Biochemist: The target is thioredoxin from Eubacteriaceae. Every structure and effect discussed here is predicted, and none comes from a binding measurement.

Target sequence: MKQFRDISDIKEAICQDNFFILVFSSSNCNVCISVKENIQHLLNKYPYLNFYQVPIDELPAASGDFLVFTVPTVALFHQGKEVYRASRFIPFKELEDKILFYNENL

Starting minibinder: NLEEDLSKLSKPVLRRFLKKAKERYEENNISFFKALAEAMVDVAFSGDADEEDLDEFADILEKYYSENGKEEVDKTPAEYLLKLADD

The first mutant changes F to Y at position 33 and A to G at 37, in binder helix 3. What happens?

Structural biologist: F33 rests against target L67 and F69, and A37 against F69. Predicted binding is greatly reduced, with no reliable placement of the binder. The added hydroxyl may suit this greasy patch poorly, or glycine may loosen the helix. The starting design remains the parent, the best so far and the basis for the next mutant.

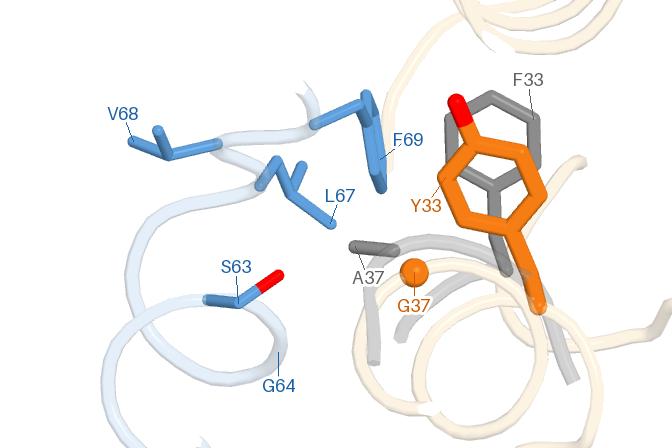
F33Y and A37G, with old side chains gray, new ones orange, and target residues including L67 and F69 blue. Each close-up shows one of several predicted models, with close polar atoms joined by dashes; only those that persist from model to model count as bonds in the text.

Biochemist: What about F to L at 45, in helix 3, with S to N at 66, in helix 4?

Structural biologist: F45 touches target S26 and D57, while S66 has no lasting partner. Predicted binding is improved, and this becomes the parent. L45 keeps the D57 contact, N66 grazes target R85, and binder A58 gains target T70. Leucine may fit this polar edge more easily than a ring, though either replacement could be responsible.

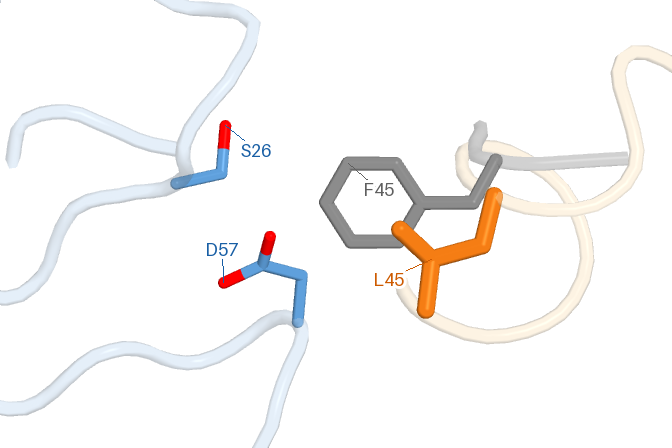
F45L beside target S26 and D57.

Biochemist: And V to A at 41, in helix 3, with V to I at 73, in helix 5?

Structural biologist: V41 meets target I56 and S63, and V73 meets L67. Predicted affinity is lower, so the parent stays. A41 only brushes its partners, while I73 still reaches L67. Alanine probably leaves a gap that valine fills.

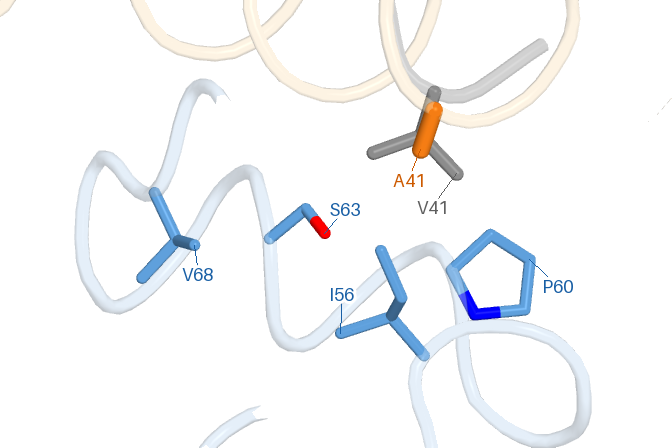
V41A near target I56 and S63.

Biochemist: How about F to W at 33 and D to T at 55, in helix 4?

Structural biologist: In this parent, F33 contacts target F69 and D55 forms a salt bridge with target R88. The pair is predicted to be neutral and is not kept. W33 retains F69, and T55 touches R88 without the charge pairing. New bonds from binder E62 to target R85 and the F69 backbone may compensate.

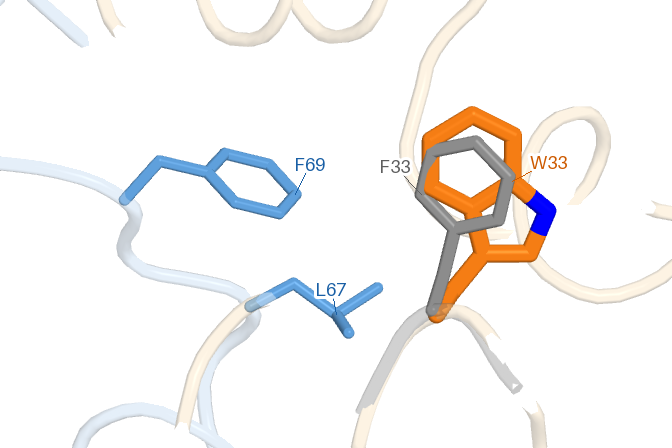
F33W beside target L67 and F69.

Biochemist: Suppose A to G at 37 comes with Y to R at 65, in helix 4?

Structural biologist: A37 nestles against target L67 and F69. Y65 lies along target L67, E82 and R85, hydrogen-bonding to E82. The modelled interface deteriorates sharply, leaving no trustworthy contacts to inspect, and the mutant is dropped. Glycine is again a suspect, but so is trading an aromatic ring for a positive charge near R85.

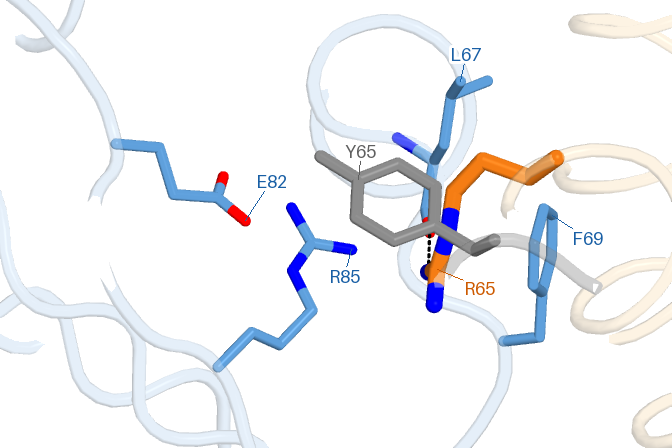
Y65R among target L67, F69, E82 and R85.

Biochemist: What do M to N at 40 and V to I at 41 do in helix 3?

Structural biologist: M40 leans on target F69, and V41 on I56 and S63. Predicted binding is reduced, so neither is kept. N40 hydrogen-bonds to the F69 backbone, and I41 retains only I56. Binder A37, D55 and A58 also lose some packing, suggesting that the pair shifts how the helices sit.

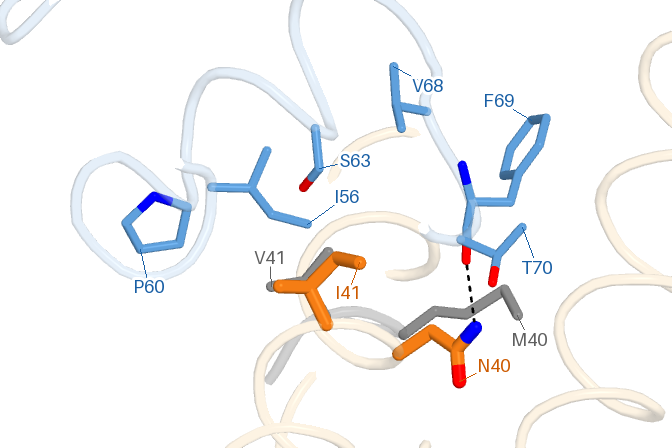
M40N and V41I near target I56, S63 and F69.

Biochemist: In helix 5, what about K to R at 70 and D to M at 74?

Structural biologist: K70 only skims target D65 and L67, and D74 skims L67. Predicted affinity is higher, and both are carried forward. R70 hydrogen-bonds to the D65 backbone, M74 settles against L67, and binder K34 gains a salt bridge to D65. Methionine is plausibly a better neighbour for leucine than a carboxylate is, and arginine's reach may also help.

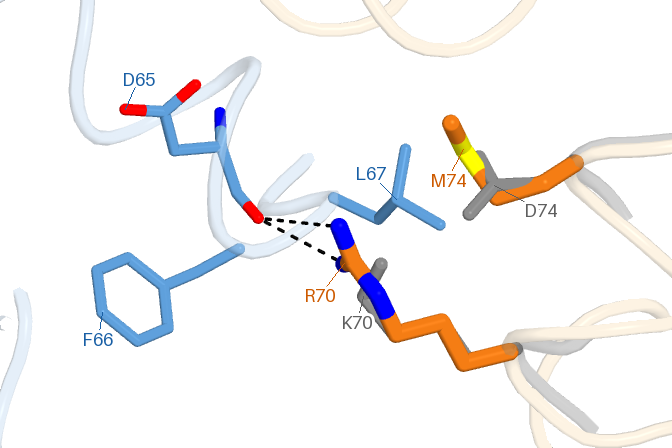
K70R and D74M beside target D65, F66 and L67.

Biochemist: And A to M at 58, in helix 4, with V to I at 73?

Structural biologist: A58 sits against target F69 and T70, and V73 against L67. This is predicted to be deleterious and is set aside. M58 additionally reaches target R88, but I73 only grazes L67 and F69, and binder F33, D55 and E62 lose packing contacts. The larger side chains may crowd an already close fit.

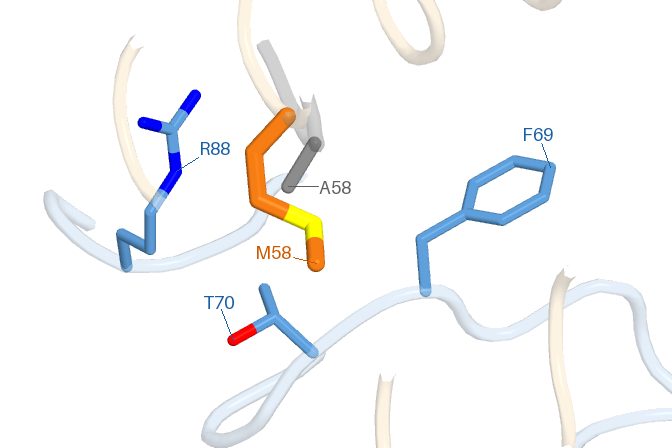
A58M near target F69, T70 and R88.

Biochemist: What of A to D at 58 and D to Q at neighbouring 59?

Structural biologist: A58 has those same partners, and D59 pairs with the charge of target R88. The modelled interface deteriorates, so the parent stands. D58 keeps T70 but loses F69, and Q59 has no stable partner, although binder E51 picks up R88. Placing a charge near the ring, removing the D59 bridge, or both could explain it.

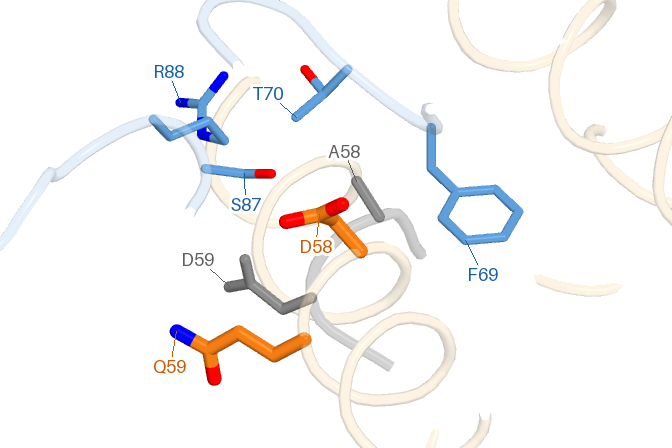
A58D and D59Q near target F69, T70 and R88.

Biochemist: How does E to R at 38, in helix 3, fare with L to K at 61, in helix 4?

Structural biologist: E38 lies over target G64, and L61 against F69. Predicted affinity is far lower, and the pair is discarded. No dependable complex emerges, so contacts cannot explain it. One possibility is that lysine brings a charge into the hydrophobic cluster around F69.

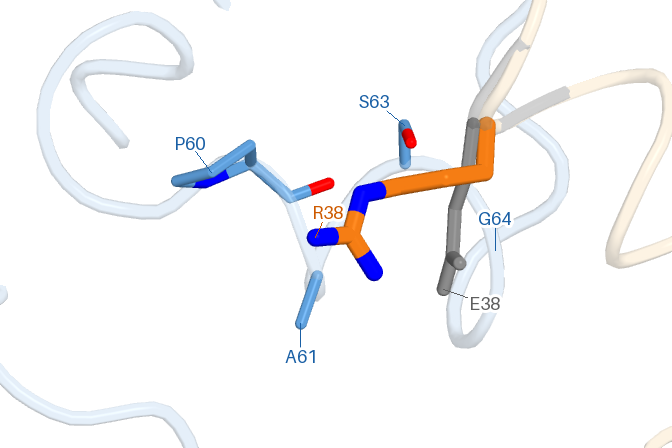
E38R near target P60, A61, S63 and G64.

Biochemist: What about L to T at 45 with E to R at 62, in helix 4?

Structural biologist: L45 touches target D57. E62 contacts target F69, hydrogen-bonds to S87 and forms a salt bridge with R85. Predicted binding is reduced, and the parent is retained. T45 just brushes target S26, and R62 brushes F69 and S87. Reversing the charge near the target's arginines is a likely cost, alongside lost packing at 45.

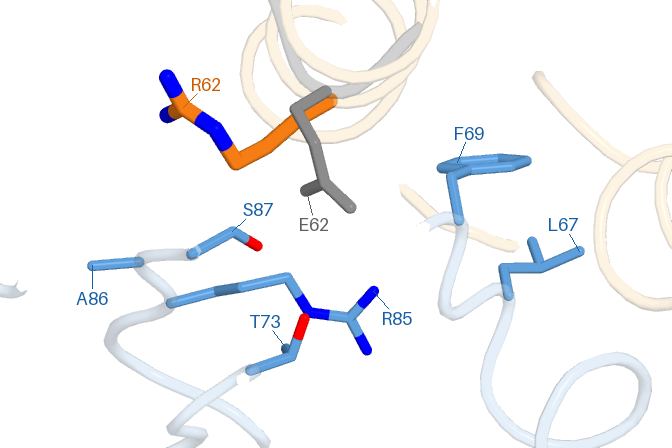
E62R near target F69, R85 and S87.

Biochemist: And E to Q at 62 with Y to N at 65?

Structural biologist: E62 has the contacts just described, and Y65 spans target L67, E82 and R85. Predicted affinity is lower, so neither stays. Q62 keeps the S87 hydrogen bond and touches R85 without a salt bridge, while N65 reaches only L67. This stretch of target strand seems to prefer the acid, the broad ring, or both.

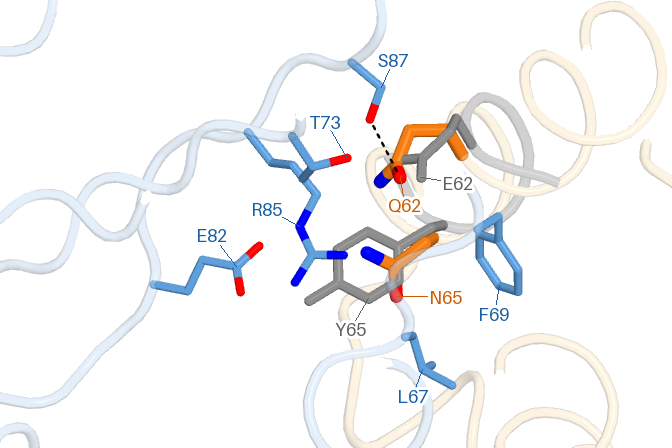
E62Q and Y65N near target L67, E82, R85 and S87.

Biochemist: What comes of K to A at 20, in helix 2, and A to Q at 44, in helix 3?

Structural biologist: Neither original residue makes a consistent target contact. The modelled interface improves, giving a new parent. A20 still has no partner, but Q44 lies against target T70 and hydrogen-bonds to the V71 backbone, while binder V41 gains target F69 and T70. Glutamine's long, polar side chain probably helps by reaching the loop, though its effect is not isolated.

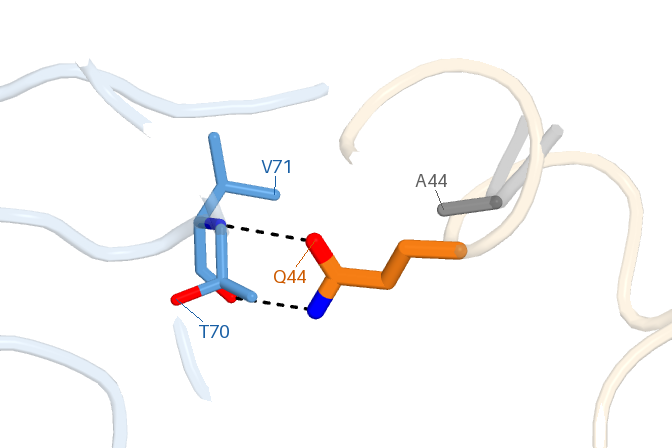
A44Q beside target T70 and V71.

Biochemist: Suppose the replacements are Q to A at 44 and L to D at 45?

Structural biologist: Q44 holds target T70 and V71, and L45 now touches target S26. The pair is predicted to be deleterious and is not adopted. A44 loses the loop, D45 only grazes target D57, and binder V41 gives up F69 and T70. That fits a useful role for glutamine, but repulsion between the aspartates could contribute.

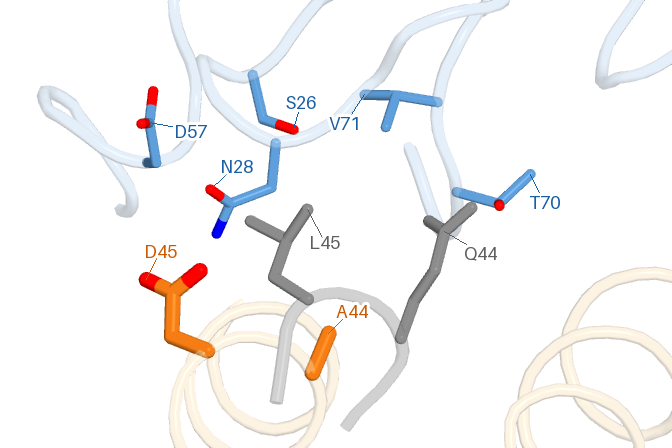
Q44A and L45D near target S26, D57, T70 and V71.

Biochemist: How about E to M at 38 and M to T at 40?

Structural biologist: E38 covers target G64, and M40 meets F69. Predicted binding is essentially unchanged, and the parent stays. Each new side chain keeps the same partner. Binder V41 gains a backbone hydrogen bond with F69, while binder E62 loses its bonds to target T70 and S87, so the effects may cancel.

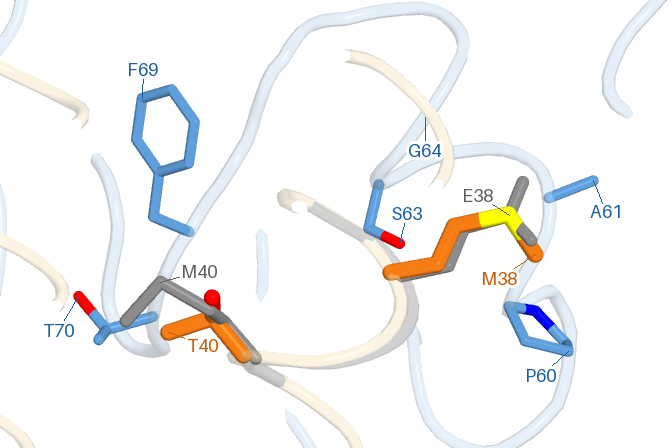
E38M and M40T near target G64 and F69.

Biochemist: And K to Q at 34, also in helix 3, with E to M at 38?

Structural biologist: Both original residues touch target G64, and K34 also pairs with D65. This is predicted to be neutral and is not carried forward. Both replacements still cover G64, and Q34 hydrogen-bonds to its backbone, perhaps offsetting the lost salt bridge.

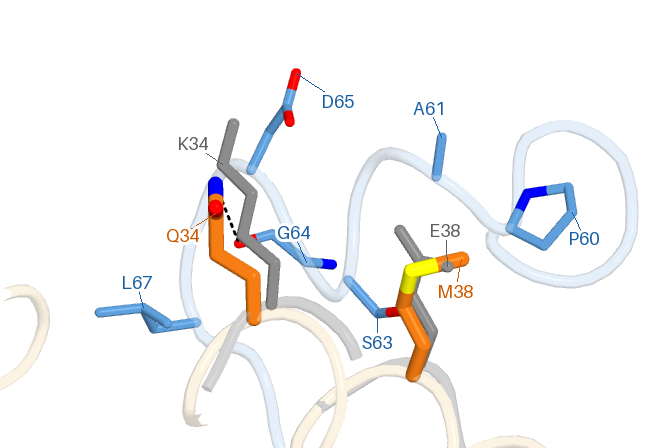
K34Q and E38M near target G64 and D65.

Biochemist: What about A to V at 37 and R to F at 70?

Structural biologist: A37 fits against target L67 and F69, and R70 bonds to the target D65 backbone. Predicted binding is greatly reduced, and the mutant is dropped. V37 keeps both partners and adds target G64, but F70 makes no lasting contact, and binder F33 and V41 lose F69. Valine may wedge the helix away from that ring, while phenylalanine cannot supply arginine's hydrogen bond.

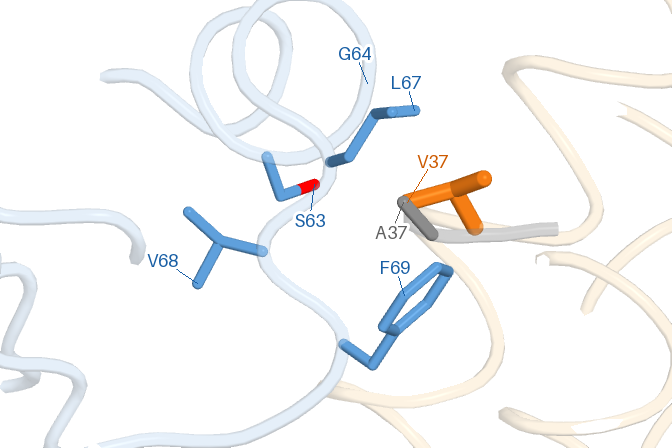
A37V near target G64, L67 and F69.

Biochemist: Which design is best overall?

Structural biologist: The one combining F to L at 45, S to N at 66, K to R at 70, D to M at 74, K to A at 20 and A to Q at 44. Its predicted binding is greatly improved over the start, and its interface is modelled with confidence.

Final sequence: NLEEDLSKLSKPVLRRFLKAAKERYEENNISFFKALAEAMVDVQLSGDADEEDLDEFADILEKYYNENGREEVMKTPAEYLLKLADD

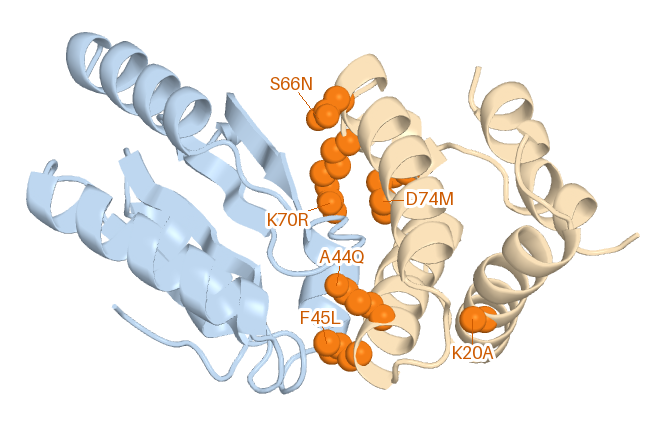
The final complex, with the target pale blue, the binder pale orange and side chains that differ from the start as orange spheres.

Biochemist: So what does this target want from a binder?

Structural biologist: The predictions favor a close hydrophobic fit around the target loop bearing L67 and F69. Binder F33, A37, M40, V41 and L61 surround F69, while A37, Y65, V73 and M74 cover L67. Polar side chains border this patch: glutamine at 44 and arginine at 70 reach the target backbone, acids at 55, 59 and 62 meet target R88, and tyrosine at 65 bonds to target E82.

Because the replacements come in pairs, preferences at single positions are inferences. They point to alanine at 37 and 58, valine at 41 and 73, and leucine at 45 and 61, with more latitude at 34, 38, 40 and 55 and room for tryptophan at 33. They argue against glycine or extra bulk at 37, new charges at 58 or 61 beside target F69, and giving up the acid at 62 or the ring at 65.